The target is a DUF6894 family protein from Pseudoroseomonas vastitatis.

Target sequence: MPRFFFDFKDAKLEVRDGEGVDFSSHEEARKEGLATLAGLVRDRMCASHYDPFAMDIRDESGQVFFTATLTLDMRWTDQLSG

Starting nanobody, numbered sequentially along its chain: QVQLQESGGGLVQAGGSLRLSCAASGSINSLAIMGWYRQAPGKQREFVAISLKTYTDYAGSVKGRFTISRDNAKNTVYLQMNSLEPEDTAVYYCNVRGYGREYWGQGTQVTVSA

All structures and binding effects described here are computed predictions, and none has been measured.

The first design combines L31H and I33S in CDR1 with D57H in CDR2, and is predicted to be very harmful. In the starting binder, Leu31 rests against the target's Phe6, Phe8, Glu32 and Thr36, Ile33 lies on helical Thr36, Gly39 and Leu40, and Asp57 hydrogen-bonds to His49. The variant cannot be placed reliably on the target. Polar side chains may suit these largely nonpolar CDR1 sites poorly, but the three effects cannot be separated.

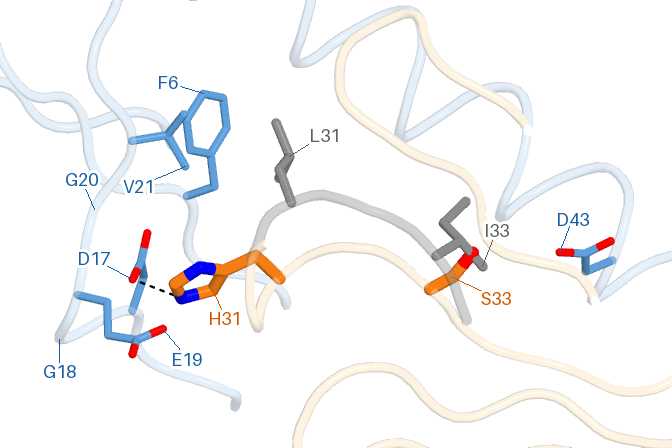
L31H and I33S near the target's Phe6, Val21 and Asp43, with old side chains gray, new ones orange and target residues blue. In every panel, a dashed line is a polar contact in that particular model; the text goes by what most predictions agree on, which may be fewer bonds.

Making N29T in CDR1 with K53G and T54D in CDR2 is predicted to be harmful. Thr29 keeps the contact with the target's Val21, and Asp54 moves against Val15. Gly53, however, has no side chain to replace the lysine's salt bridge with target Asp17, and binder Glu102 loses its bridge to Arg42. These losses may outweigh a new hydrogen bond from binder Ser30 to Asp17.

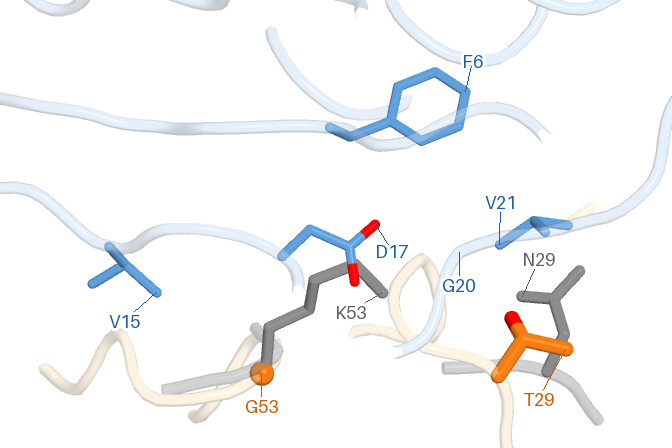
K53G and N29T beside the target's Val15, Asp17 and Val21.

For S30V and I33V in CDR1 with E102S in CDR3, the predicted effect is severely harmful. Ser30 only grazes the target's loop from Glu19 to Val21, whereas the other substitutions shorten a side chain lying on the helix and remove the charge paired with target Arg42. No dependable bound structure emerges to show which matters most.

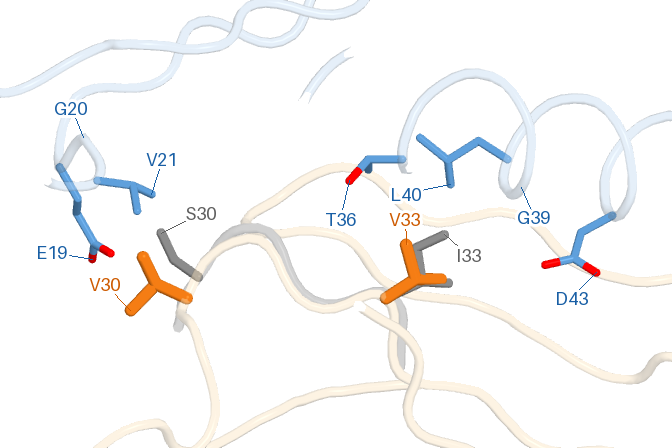
I33V and S30V with the target's Glu19, Val21, Thr36 and Leu40.

On its own, K53R is predicted to be harmful. Arginine reproduces the lysine's packing and salt bridge with the target's Asp17, while the binder's framework Asn72 loses a hydrogen bond to Glu19. The local contacts offer little explanation.

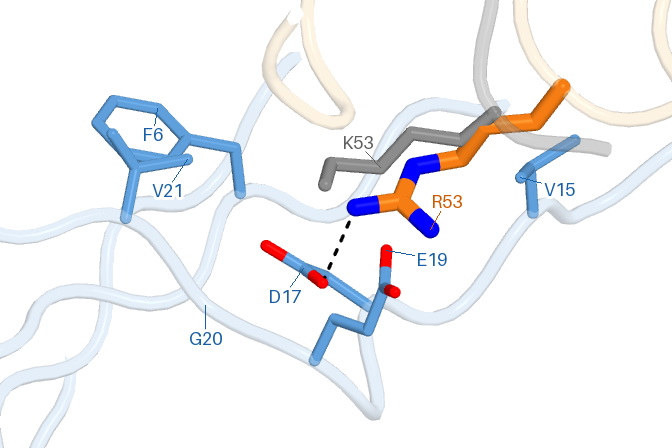
K53R among the target's Val15, Asp17 and Glu19.

The CDR2 substitution I50R is predicted to be very harmful. Ile50 sits against the target's Asp43, so a positive charge might seem suitable, yet the modelled complex becomes uncertain. Arginine may be too long for this site, which also lies close to the target's positively charged Arg44.

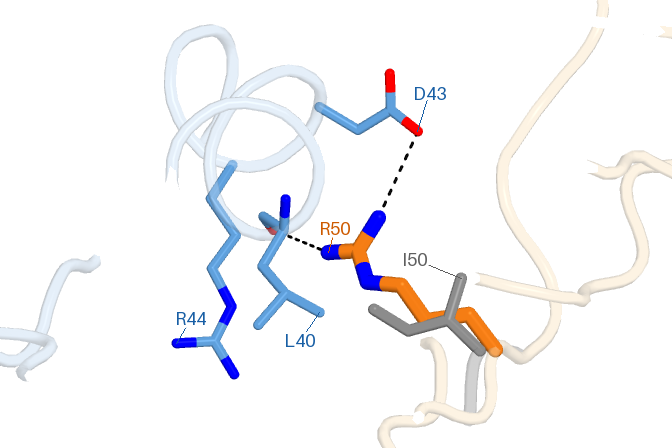
I50R facing the target's Leu40, Asp43 and Arg44.

The next design carries L52F and Y58F in CDR2 and R97L in CDR3, a set predicted to be harmful. Phe52 keeps the leucine's contacts with the target's Phe8, Thr36 and Leu40, and position 58 remains peripheral. Leu97 merely touches target Gly39, whereas arginine hydrogen-bonded to that backbone, lay against Arg42 and formed a salt bridge with Asp43. Losing this polar anchor is a plausible cause, though hydrogen bonds from binder Asp57 and Asn72 also disappear.

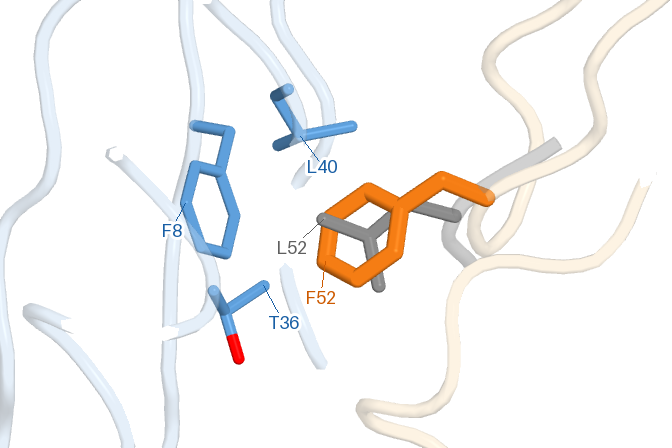
L52F against the target's Phe8, Thr36 and Leu40.

A strongly harmful effect is predicted for Y55T. This CDR2 tyrosine covers Leu13, Val15 and Phe53 on the target's strands and hydrogen-bonds to Arg44. Threonine keeps a hydroxyl but probably lacks the reach and surface to cover the patch, and no convincing binding arrangement is found.

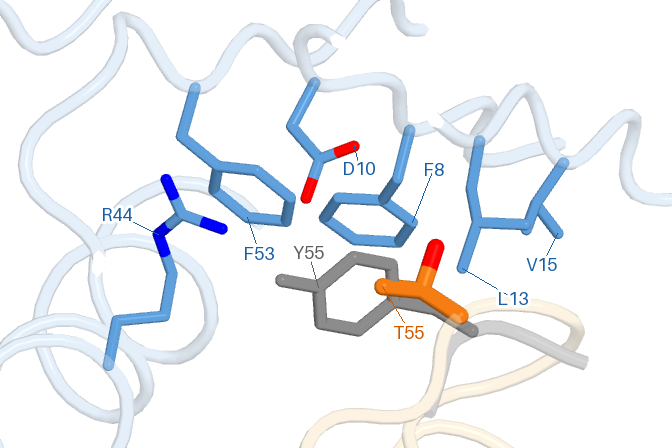
Y55T laid onto the earlier design's pose, near the target's Leu13, Val15, Arg44 and Phe53.

L52N is predicted to be harmful. Leucine fits against the target's Phe8, Thr36 and Leu40, where strand meets helix, but asparagine only brushes them. Binder Lys53 gains a salt bridge to Glu19, which apparently does not compensate for putting a polar amide in a hydrophobic site.

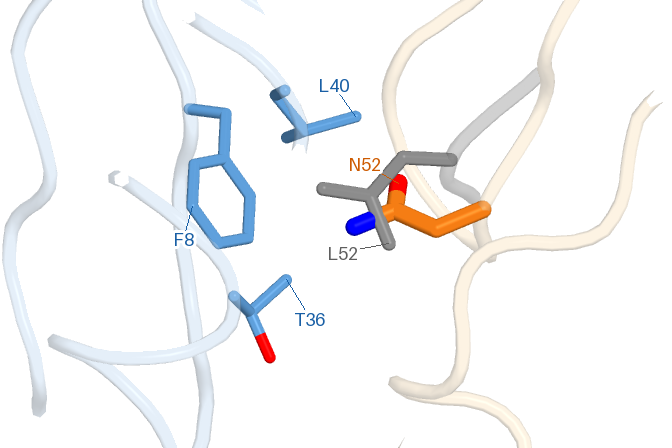
L52N with the target's Phe8, Thr36 and Leu40.

Together, S30A, Y55R and Y99H are predicted to be harmful. Ala30 stays at the margin. Arg55 retains the target's Leu13 and Phe53 and forms a salt bridge with Asp10, but loses Val15 and brings a like charge close to Arg44. In CDR3, His99 gives up the tyrosine's packing on target Phe23 and Glu32 and its backbone hydrogen bond to Glu32. Repulsion at position 55 may contribute, but it is not tested separately.

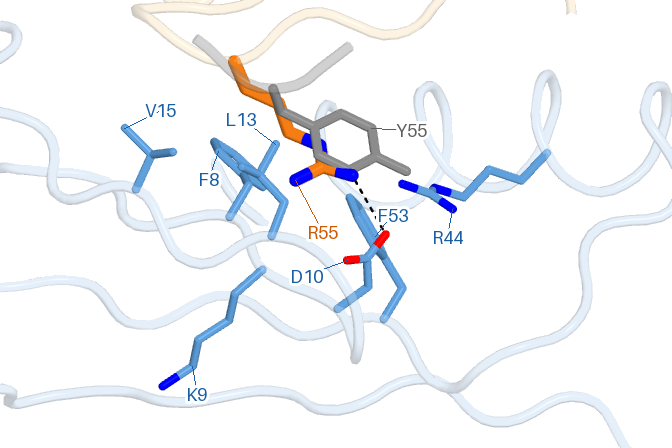
Y55R among the target's Asp10, Leu13, Arg44 and Phe53.

Combining I33F, R97Q and Y99F is predicted to be highly harmful. The substitutions put a bulky ring where isoleucine meets the target's helix, remove the charge paired with its Asp43, and delete a hydroxyl near its Phe23 and Glu32. Crowding and a lost salt bridge are both possible, but the complex is too uncertain to tell.

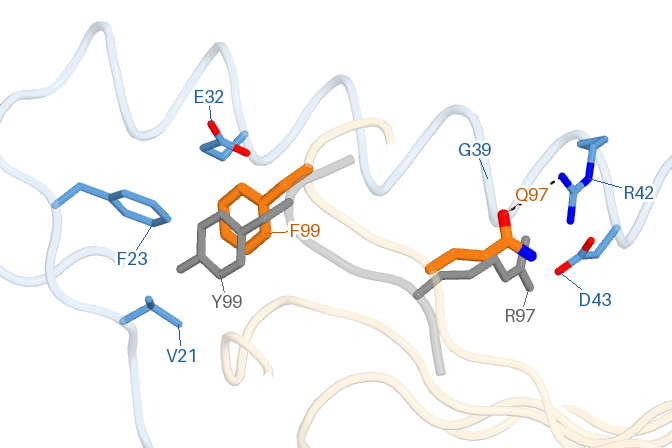
Y99F and R97Q near the target's Phe23, Glu32, Arg42 and Asp43.

With T54Y alone, the prediction is a harmful change. Tyrosine settles on the target's Val15, which threonine scarcely reaches. Elsewhere, binder Leu31 trades Phe8 for Phe23, Lys53 gains a salt bridge to Glu19, and Asn72 loses its hydrogen bond there. The added local contact may come at the price of shifting neighbouring loops.

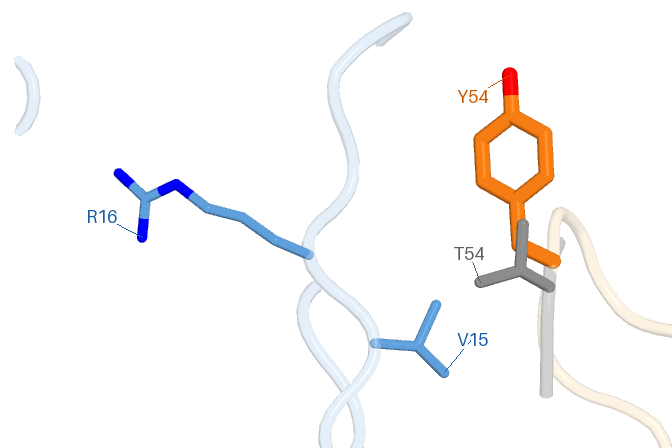
T54Y beside the target's Val15 and Arg16.

I33N, D57T and Y99I are jointly predicted to be very harmful. They alter the binder residues that meet the target's helix, His49 and Phe23, and leave no trustworthy model of the complex. Ile33 has again been replaced in a design that fares badly, although never by itself.

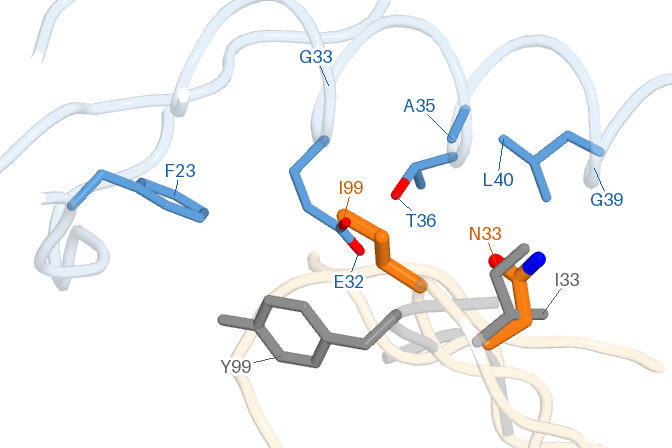
Y99I and I33N laid onto the earlier design's pose, near the target's Phe23, Glu32, Thr36 and Leu40.

The single substitution Y99R is predicted to be helpful. Arginine loses the tyrosine's packing on target Phe23 and makes only slight contact with Glu32, while binder Asn29 gains a hydrogen bond to Glu32. A positive charge near this acidic residue may be favorable, but no salt bridge appears and the contacts do not fully explain the gain. This becomes the best design so far.

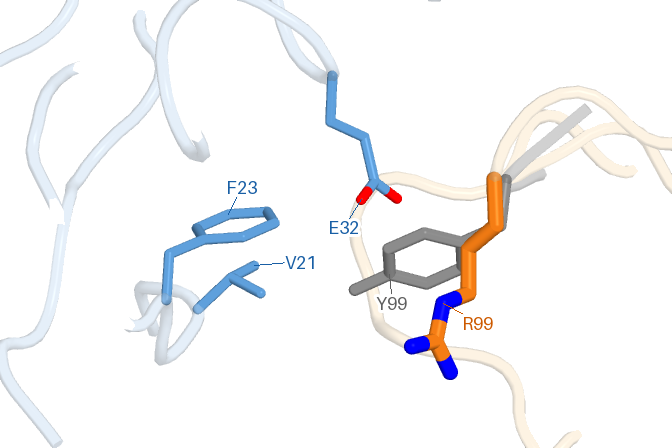
Y99R near the target's Val21, Phe23 and Glu32.

Adding L52F, K53R and D57E to that design is predicted to be helpful. Phe52 occupies the leucine's site on the target's Phe8, Thr36 and Leu40. Arg53 keeps the Asp17 salt bridge and now hydrogen-bonds to the backbone of target Phe6 and Val15. Glu57, one methylene longer than aspartate, retains the His49 hydrogen bond while reaching Ala47 and forming a salt bridge with Arg44.

All three are carried forward in the best design so far. K53R was unfavorable alone and L52F belonged to an unfavorable set, so either their value depends on context or Glu57 offsets their cost.

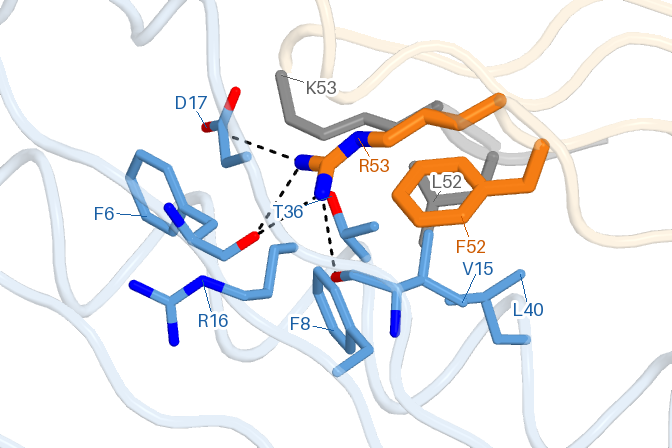
K53R and L52F with the target's Phe6, Phe8, Val15, Asp17 and Leu40.

A helpful effect is predicted when I50N is added. Asparagine stays against the target's Asp43 and also hydrogen-bonds to it, which isoleucine cannot do. Set beside I50R, this suggests a site suited to a compact, neutral hydrogen-bond donor. Binder Leu31 gains a backbone hydrogen bond to Thr36, and Tyr55 exchanges its bond to Arg44 for one to the Phe8 backbone. Asn50 is kept in the new best design so far.

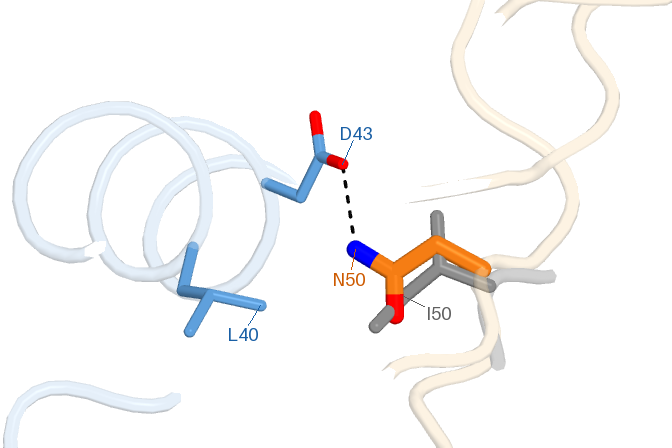
I50N beside the target's Leu40 and Asp43.

Against this design, R53L is predicted to be very harmful. Leucine touches the target's Phe6 but cannot supply the arginine's salt bridge with Asp17 or its hydrogen bond to the Phe6 backbone. Binder Tyr55 also loses its bonds to the backbone of Phe8 and Lys9. A long, positively charged side chain appears important here.

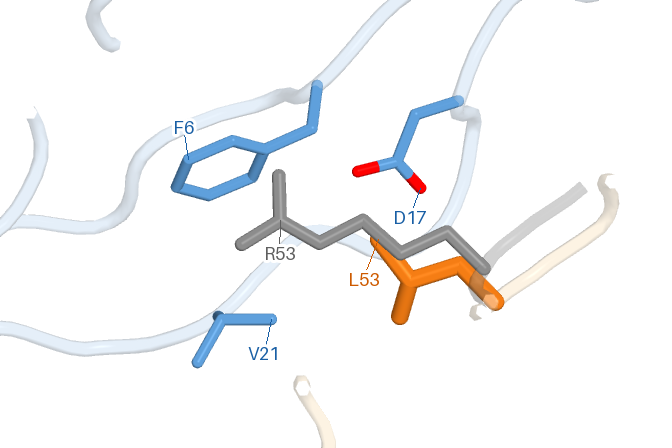
R53L, with the old binder laid onto the new pose, near the target's Phe6, Asp17 and Val21.

The combination of L31V, I33V and E57W is predicted to be severely harmful. Val31 no longer reaches the target's Phe8, Phe23 or Thr36, and Val33 retains only Leu40. Trp57 lies against Leu40, Arg44 and His49 without the glutamate's salt bridge or hydrogen bond. Thinner hydrophobic packing and lost charge pairing could both contribute.

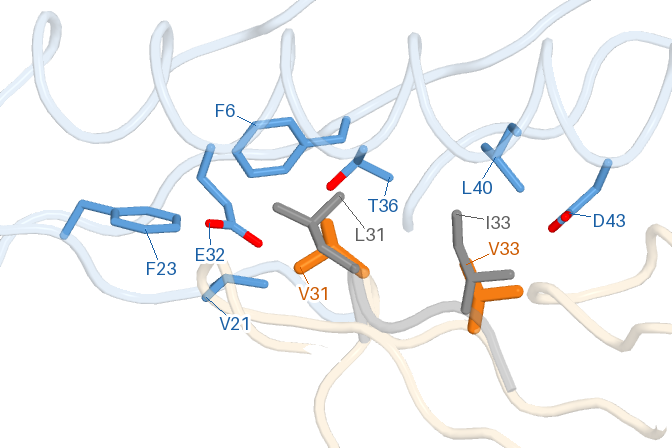
L31V and I33V with the target's Phe6, Phe23, Thr36 and Leu40.

For I33T, R53N and E57N, the predicted outcome is very harmful. Thr33 hardly meets the target's helix, Asn53 keeps only Val15, and Asn57 skims the surface around Arg44 and His49. The shorter, neutral side chains give up the salt bridges to both Asp17 and Arg44, so no single substitution can be blamed.

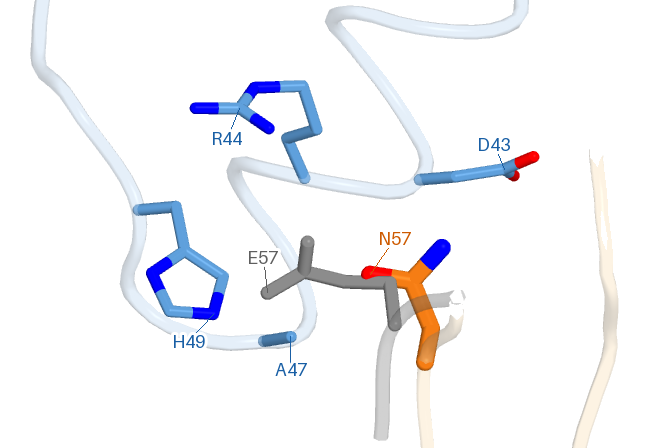
E57N near the target's Asp43, Arg44, Ala47 and His49.

F52Y is predicted to be strongly harmful. Tyrosine still contacts the target's Thr36 and Leu40 but loses Phe8. Binder Leu31 also leaves Phe8 and Thr36, and Arg53 loses its hydrogen bond to the Phe6 backbone. The added hydroxyl probably fits poorly in this nonpolar site and displaces the neighbouring residues, in keeping with the result for asparagine.

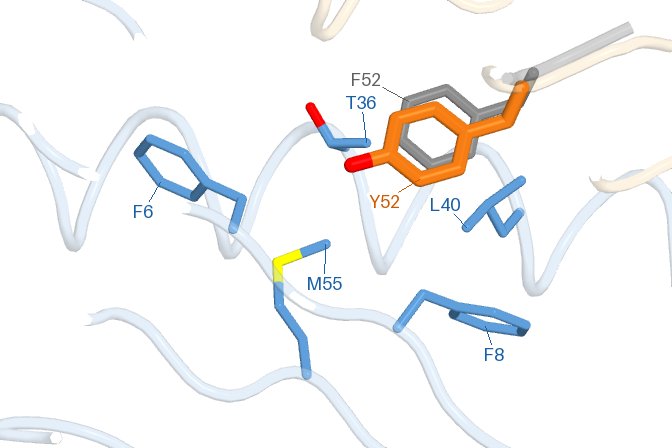
F52Y among the target's Phe6, Phe8, Thr36, Leu40 and Met55.

The best design overall carries I50N, L52F, K53R, D57E and Y99R. It is predicted to bind far better than the starting nanobody, with a confidently modelled interface.

Final sequence: QVQLQESGGGLVQAGGSLRLSCAASGSINSLAIMGWYRQAPGKQREFVANSFRTYTEYAGSVKGRFTISRDNAKNTVYLQMNSLEPEDTAVYYCNVRGRGREYWGQGTQVTVSA

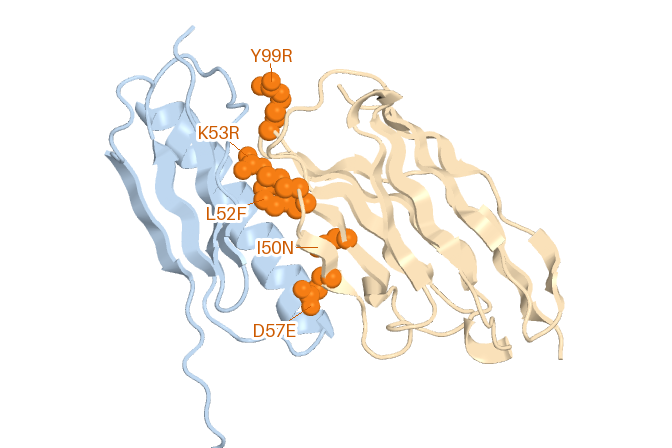
The final complex, with the target pale blue, the binder pale orange and side chains that differ from the start shown as orange spheres.

The predictions favor a binder that covers the hydrophobic surface between this target's strands and helix. Binder Leu31, Ile33 and Phe52 together meet target Phe6, Phe8, Thr36 and Leu40, while Tyr55 spreads over Leu13, Val15 and Phe53 and bonds to the strand backbone. Position 52 suits leucine or phenylalanine, and position 55 a large aromatic side chain. Leu31 and Ile33 seem worth keeping, although they were only changed alongside other residues.

Around this core, the predictions favor polar groups of matching charge and reach: binder Arg53 for target Asp17, Glu57 for Arg44 and His49, Asn50 and Arg97 for Asp43, Glu102 for Arg42, and Arg99 near Glu32. Framework Tyr37 and Phe47 add support along the helix. The changes to avoid are polar groups at position 52, a small side chain at 55, arginine at 50, tyrosine at 54 and loss of the positive charge at 53, and probably also loss of the charges at 57 and 97.